The target is a CopG family transcriptional regulator from Chloroflexota.

Target sequence: MGDDLQFKPVQHSVKLTDEAWAATLERAELESTTASEICERLLKHYLALEEKPARYLPPSGVTRRKRSVYVTRPVWAAARAQKVQEQRSVSAILEQLLRGYLGLDLGRPVDKAPDR

Starting nanobody (both chains are numbered sequentially): QVQLVESGGGLVQAGGSLRLSCAASGSLLRVLSRGWYRQAPGKQRELVAAIYKDGETEYADSVKGRFTISRDNAKNTVYLQMNSLKPGDTAVYYCNLYKLTRDGEEEYWGQGTQVTVSS

Modelled complex:
């Protein structure tokens, strides 16, 4: 008998734009997977990077709606630790990752992180 | 390329206490969680306690209120304080480390330390 709660996806609430979420759902169908698996995979990849890509500002004034995503505890905990360094929410990190993965901001100007 | 060294196991009477230690060495970047698992004869390995990157902890229901996981980042060591031990806590205890690399995910395990609780 095993009760392995570590690494099982757990529900989290995030706020994402309709554009990003709809595109994520469409991509999940194309990949024969789920929106939550895409989120988990993108977060893991991002958290493994030594140098994070440049941040950019998502469209201002666009409504973000509450979504449920299932992400494993260790990945979510690492994302929460990362948000402190980046001074933005996990939702904002996810929005950027999804938009980049889905090609939603091609051709838009981006703000780069300050030089260190 | 991570090594985990466990210590602190042994024989103890019911109601007693033990403190397990798990020192880590090697490549310790991007560690997402450290934890303790246990396996009794004839049973599947089960999570006992975990501590995550953001400091949150998780416990199996059977040990809540009796066991406490903690960490000392300066020593790269996690501890499991086990109080009010019961014969049902008898098992081999393994520490675990979960981390990310560019190529994916890696899990590391200690060699195991026996905890035996006599009635």

Every structure and effect on binding here is computed, not measured.

What do Glu56Gln, Glu105Leu and Glu107Phe do to the starting nanobody?

Prediction: They are expected to reduce affinity sharply. Glu56 in CDR2 and Glu105 in CDR3 form salt bridges with target Arg80 and Lys44, while Glu107 has no steady partner. The mutant cannot be placed reliably, perhaps because both bridges go at once.

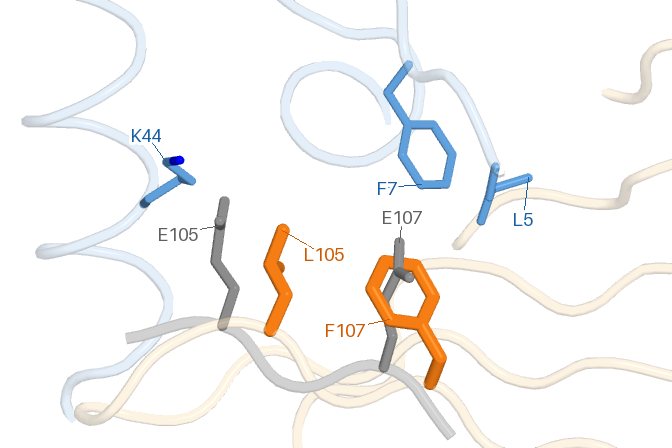
Glu107Phe and Glu105Leu near target Leu5, Phe7 and Lys44, with old side chains gray, new ones orange and target residues blue. The close-ups each come from a single predicted structure, whose polar contacts are dashed; the text goes by what most predictions agree on, which may be fewer bonds.

How does the starting design respond to Arg30Ala, Leu100Phe and Glu105Asp?

Prediction: Predicted affinity is lower. In CDR1, Ala30 loses the arginine's hydrogen bond to the backbone of target Ala48. In CDR3, Phe100 trades target Leu47 for His45, and the shorter Asp105 keeps the salt bridge to target Lys44 but no longer rests against it.

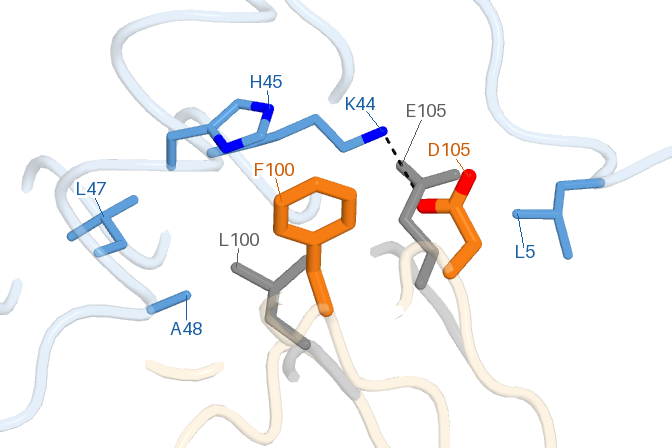
Leu100Phe and Glu105Asp near target Lys44, His45, Leu47 and Ala48.

What about Leu29Arg, Tyr52Phe and Glu56Ser?

Prediction: This mutant comes out ahead in the prediction and becomes the current lead. Leu29 had no stable contact, whereas Arg29 pairs with target Glu50. Phe52, in CDR2, keeps the tyrosine's contacts with target Arg73, Pro74 and Ala77 and adds Phe7. These gains seem to outweigh losses that include Glu56's bridge to target Arg80.

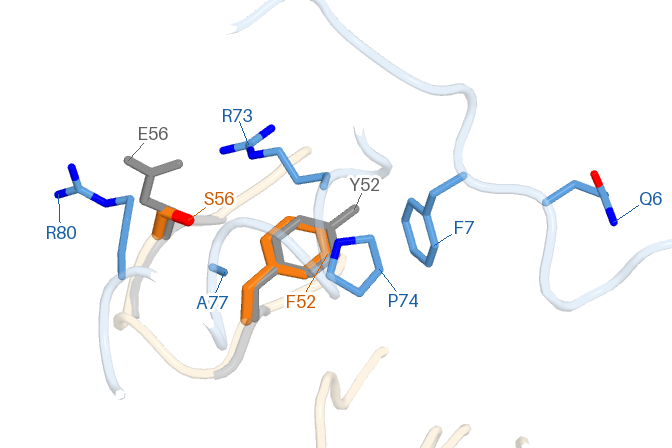
Tyr52Phe and Glu56Ser near target Phe7, Arg73, Pro74, Ala77 and Arg80.

How do Arg30Phe and Phe52Pro affect the current lead?

Prediction: The pair is predicted to be very harmful, and no dependable complex emerges. Phenylalanine cannot replace Arg30's hydrogen bond to target Ala48 or its salt bridge, in this lead, to target Glu50. Proline removes the aromatic ring at 52 and may distort CDR2.

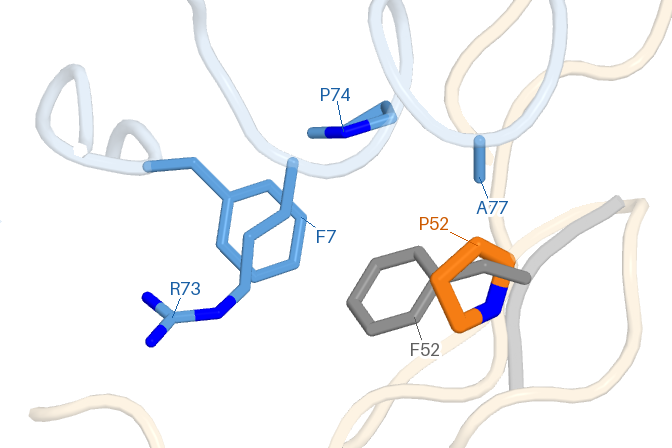
Phe52Pro near target Phe7, Arg73, Pro74 and Ala77.

What follows from Arg30Trp, Ser56Arg and Thr101Ser?

Prediction: The mutant is inferior by the score. Trp30 still lies against target Ala48 but loses the arginine's polar bonds. Ser56 only grazed target Arg73, while Arg56 brings a positive charge close to target Arg80, probably causing repulsion. Position 101 brushes target Ala48 either way.

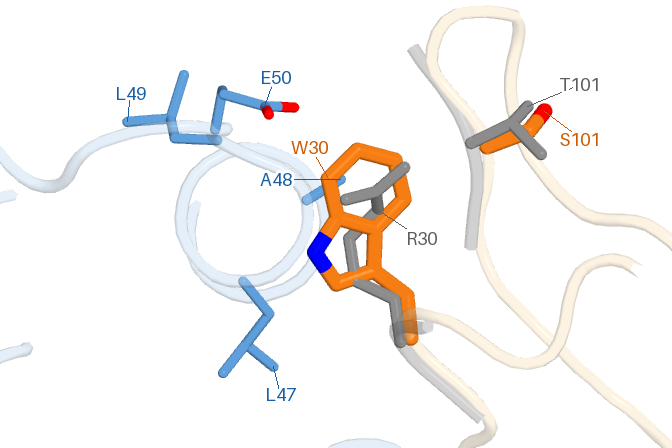
Arg30Trp and Thr101Ser near target Leu47, Ala48 and Glu50.

How does the current lead fare with Ser33Leu and Glu107Tyr?

Prediction: They are expected to enhance affinity, and both are carried forward. In CDR1, Ser33 hardly reached target Phe7, but the larger, nonpolar Leu33 settles against both Phe7 and Pro74. Glu107 had come to lie against target Asp4 and Leu5. Tyr107 only skims target Gln6, so any benefit there may come from removing an acid beside Asp4.

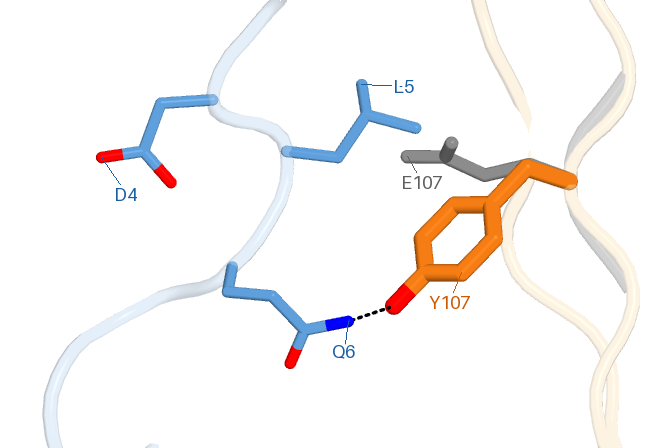
Glu107Tyr near target Asp4, Leu5 and Gln6.

What happens with Leu32Met, Asp54Glu and Thr101Lys?

Prediction: Predicted affinity is much lower. Met32 touches the same target residues as leucine, Glu54 keeps the bridge to target Arg80 and adds Ala81, and position 101 stays peripheral. Binder Glu105 stops packing against target Lys44, but the contacts do not explain so large a drop.

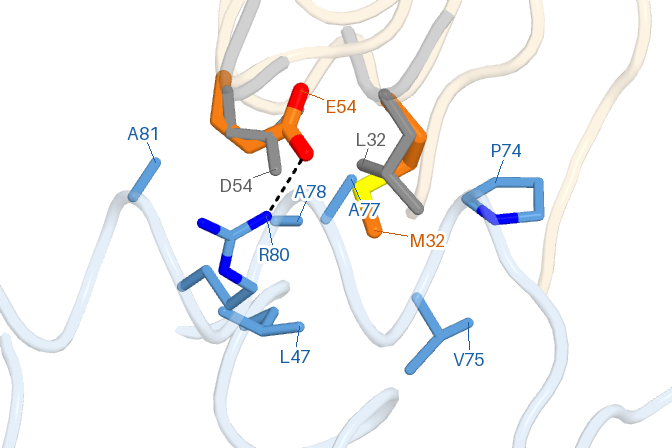
Leu32Met and Asp54Glu near target Pro74, Val75, Ala78, Arg80 and Ala81.

What is the effect of Phe52Tyr, Glu58Val and Glu105Asp?

Prediction: The mutant comes out far behind in the prediction. Tyr52 gains a hydrogen bond to target Gln6 but leaves Phe7. In CDR2, Val58 loses both target Phe7 and the salt bridge to Arg73, whose hydrogen bond to the binder's Thr57 backbone also goes. Asp105 again gives up packing on target Lys44. New hydrogen bonds from binder Tyr37 apparently cannot compensate.

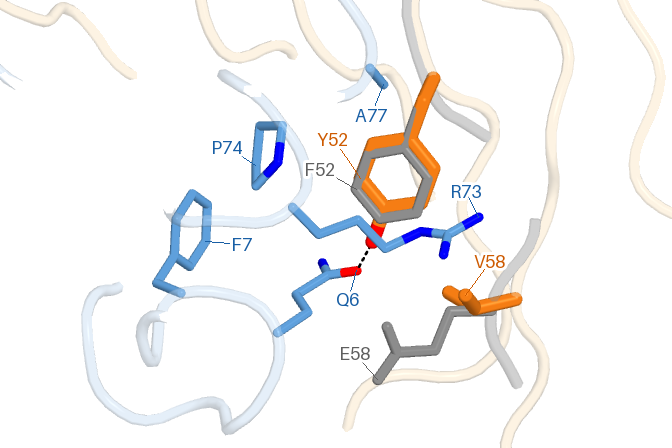
Phe52Tyr and Glu58Val near target Gln6, Phe7, Arg73 and Pro74.

How do Arg30Thr, Asn96Arg and Tyr98Asp compare with the current lead?

Prediction: The mutant is superior by the score and takes over as the current lead. At the base of CDR3, Asn96 had no steady partner, but Arg96 forms a salt bridge with target Asp3, a plausible source of the gain. Asp98 gives up the tyrosine's contact with target Pro74. Thr30 only grazes target Ala48, while binder Arg29 now hydrogen bonds to that residue's backbone, which may make Arg30 dispensable.

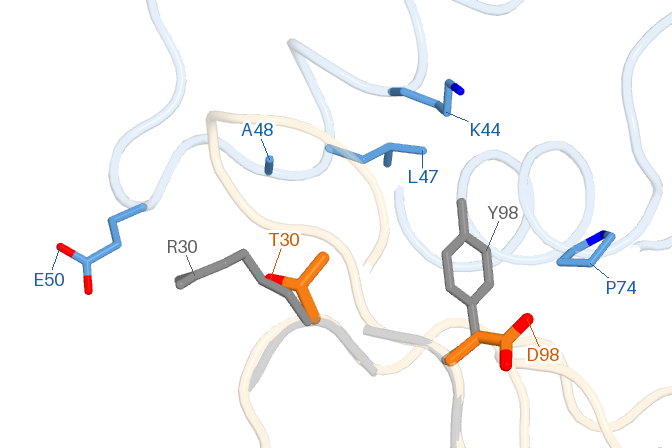
Arg30Thr and Tyr98Asp near target Leu47, Ala48 and Pro74.

What do Leu32Trp, Arg96Lys and Tyr107Phe do?

Prediction: They are predicted to be strongly harmful, leaving the binding mode uncertain. Tryptophan may be too bulky where Leu32 meets target Pro74. Lysine keeps the charge at 96 but has less reach toward target Asp3. In the current lead, Tyr107 hydrogen bonds to target Gln6, and phenylalanine lacks its hydroxyl.

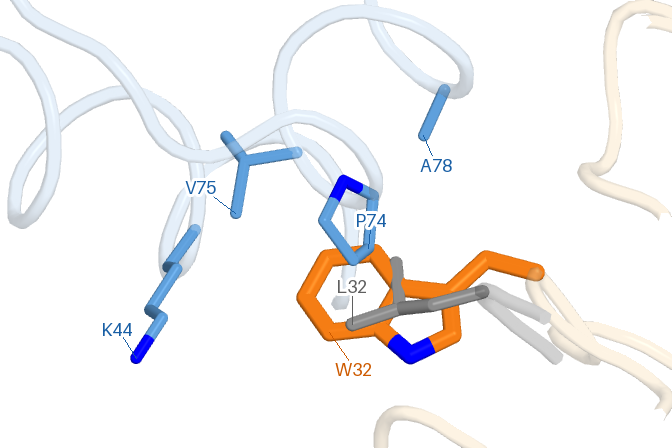
Leu32Trp near target Pro74, Val75 and Ala78.

What about Phe52Glu, Arg102Tyr and Tyr107Phe?

Prediction: Predicted affinity is far lower, with no trustworthy placement on the target. Glutamate replaces the ring covering target Phe7, Arg73, Pro74 and Ala77, and burying a charge there is probably costly. The hydroxyl at 107 goes again, while Arg102 in CDR3 had little contact to lose.

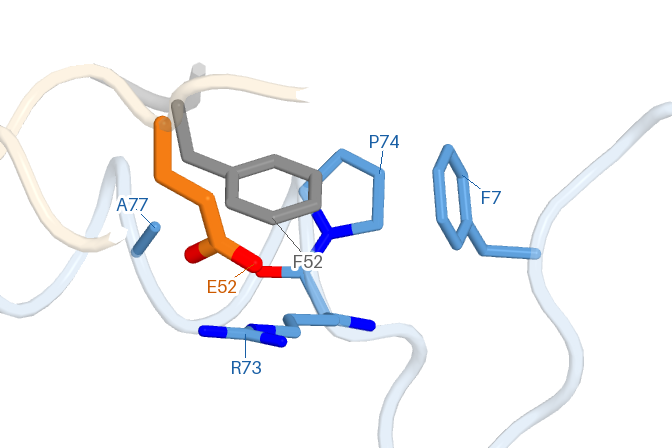
Phe52Glu, overlaid on the earlier design's pose, near target Phe7, Arg73, Pro74 and Ala77.

How does the current lead take Arg29Lys, Ser56Asn and Leu100Glu?

Prediction: A large reduction in affinity is expected, and the model settles on no clear complex. Leu100 lies against target Lys44, Leu47 and Ala48, a largely nonpolar patch likely to suit glutamate poorly. Lys29 may not reproduce arginine's bonds to both target Ala48 and Glu50. Ser56 was only marginally involved.

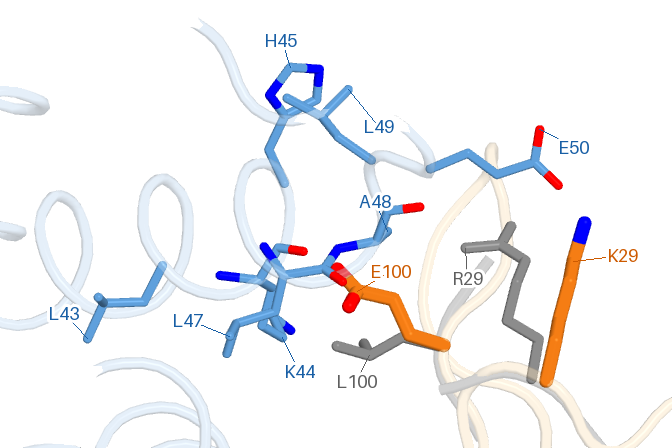
Leu100Glu and Arg29Lys, overlaid on the earlier design's pose, near target Lys44, Leu47, Ala48 and Glu50.

What results from Phe52Trp, Arg96Tyr and Arg102Val?

Prediction: This mutant comes out well behind in the prediction, again without a reliable arrangement. Tyr96 cannot form the salt bridge to target Asp3, and tryptophan may overfill the space Phe52 occupies by target Phe7 and Pro74. Arg102 merely brushed target Ala48.

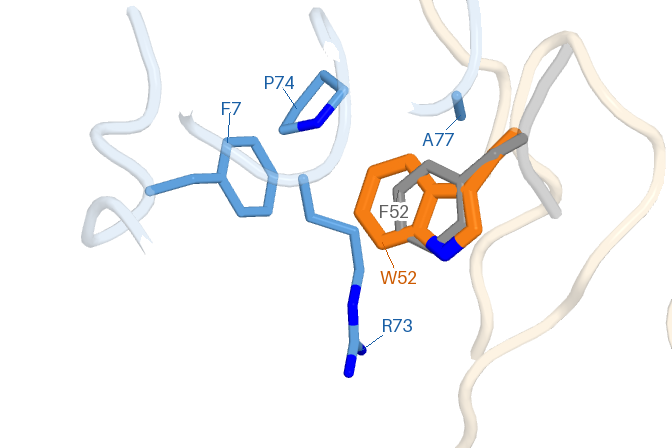
Phe52Trp near target Phe7, Arg73, Pro74 and Ala77.

What do Thr57Ile and Leu100Phe change?

Prediction: The pair is markedly inferior by the score. Position 57 hydrogen bonds to target Arg73 through its backbone, so isoleucine retains that bond. Phe100 reaches target Val75 but once more loses Leu47, and binder Glu105 stops packing against target Lys44. The ring may fit this patch less well than leucine, though Ile57 could share the cost.

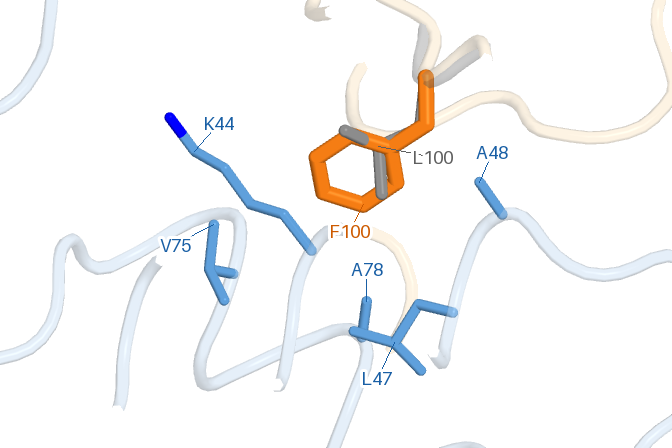
Leu100Phe near target Lys44, Leu47, Ala48 and Val75.

How do Asp54Leu and Arg96Lys play out?

Prediction: They are expected to reduce affinity greatly. Leu54 lies against target Arg80 and Ala81 but cannot pair with the arginine's charge as aspartate did. Lys96 hydrogen bonds to the backbone of target Leu5 instead of bridging to Asp3. Losing both salt bridges is a likely cause, and it suggests that keeping a charge need not keep its partner.

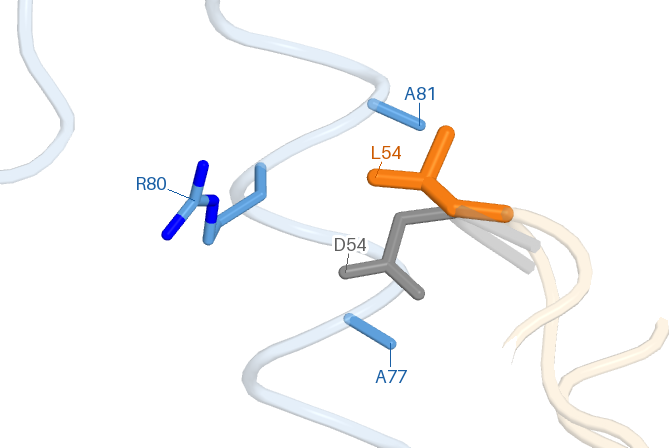
Asp54Leu near target Ala77, Arg80 and Ala81.

What happens with Arg29Ser, Phe52Tyr and Arg96Asn?

Prediction: Predicted affinity is much lower, and the docking is unresolved. Tyr52 and Asn96 both restore starting residues, while Ser29 is short and neutral. The mutant thus lacks the arginines that bridge to target Glu50 and Asp3, which probably matters more than the added hydroxyl at 52.

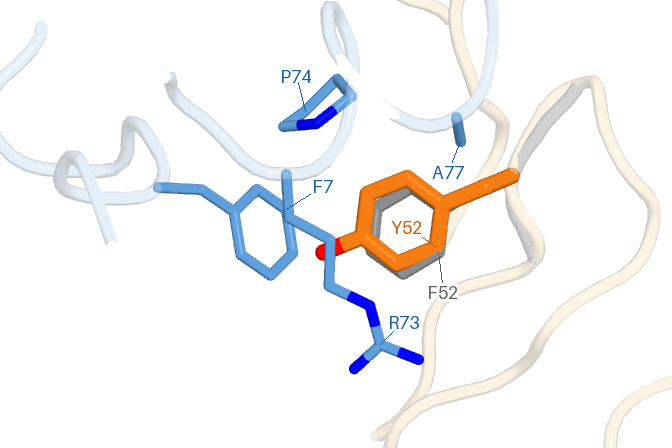
Phe52Tyr, overlaid on the earlier design's pose, near target Phe7, Arg73, Pro74 and Ala77.

What is the effect of Arg96Phe, Glu105Trp and Tyr107Leu, all in CDR3?

Prediction: The set is predicted to be very harmful. Phe96 rests on target Leu5 instead of pairing with Asp3. Trp105 loses the bridge to target Lys44 and makes only glancing contacts, and Leu107 loses target Asp3 and Gln6. These nonpolar side chains appear to be poor substitutes opposite charged and polar partners.

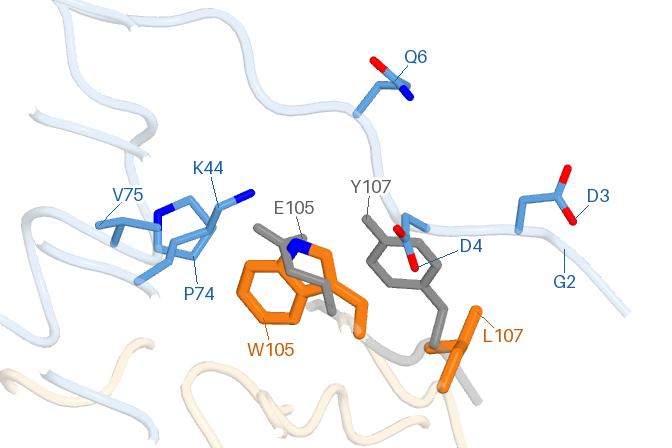
Glu105Trp and Tyr107Leu near target Asp3, Gln6, Lys44 and Pro74.

How do Asp54Tyr, Arg96Lys and Leu100Ile fare?

Prediction: The mutant is far inferior by the score, and its position on the target is unclear. Tyr54 lacks the charge that pairs with target Arg80, and Lys96 may again miss target Asp3. Isoleucine stays nonpolar, but its different branching could alter the fit against target Leu47 and Ala48.

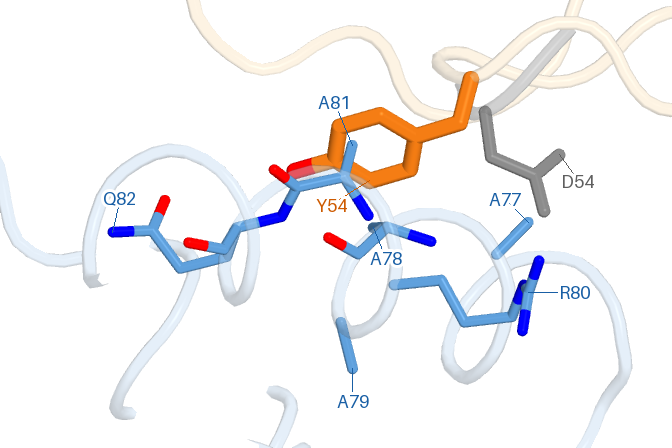
Asp54Tyr, overlaid on the earlier design's pose, near target Ala77, Arg80 and Ala81.

The best design carries Leu29Arg, Arg30Thr, Ser33Leu, Tyr52Phe, Glu56Ser, Asn96Arg, Tyr98Asp and Glu107Tyr. Its interface is modelled confidently, and it comes out far ahead of the start in the prediction.

Final sequence: QVQLVESGGGLVQAGGSLRLSCAASGSLRTVLLRGWYRQAPGKQRELVAAIFKDGSTEYADSVKGRFTISRDNAKNTVYLQMNSLKPGDTAVYYCRLDKLTRDGEEYYWGQGTQVTVSS

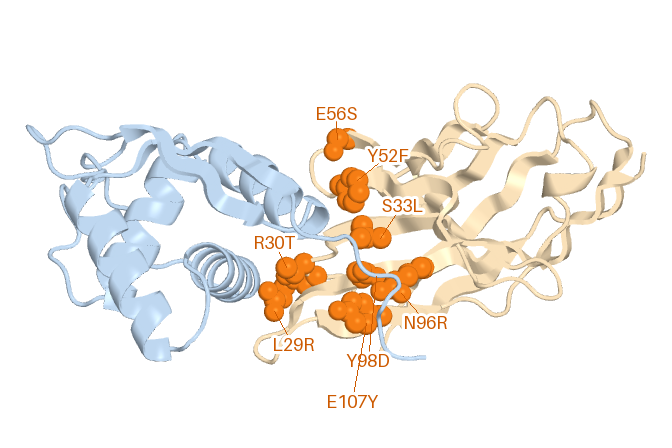
The final complex, with the target pale blue, the binder pale orange and side chains that differ from the start as orange spheres.

Because every mutant combines mutations, preferences at single positions are inferences. The predictions favor nonpolar cover for target Phe7 and Pro74, supplied by binder Phe52 and Leu33, with Leu32 also on Pro74. They favor leucine at binder position 100 against target Lys44, Leu47 and Ala48. The nanobody framework contributes too: Tyr37, Arg45 and Trp109 meet target Leu5, and the binder's Leu47 meets target Phe7.

Around these patches, the predictions favor matched charges. Binder Arg29 and Arg96 pair with target Glu50 and Asp3, while binder Asp54, Glu58 and Glu105 pair with target Arg80, Arg73 and Lys44. At binder position 107, tyrosine offers a hydrogen bond to target Gln6.

The predictions argue against combinations that remove these salt bridges, place like charges together, or put an acid or a larger ring at binder positions 52 and 100. Even lysine for arginine, or swapping aspartate and glutamate, appears only in mutants predicted to bind less well, so length and shape seem to matter alongside charge.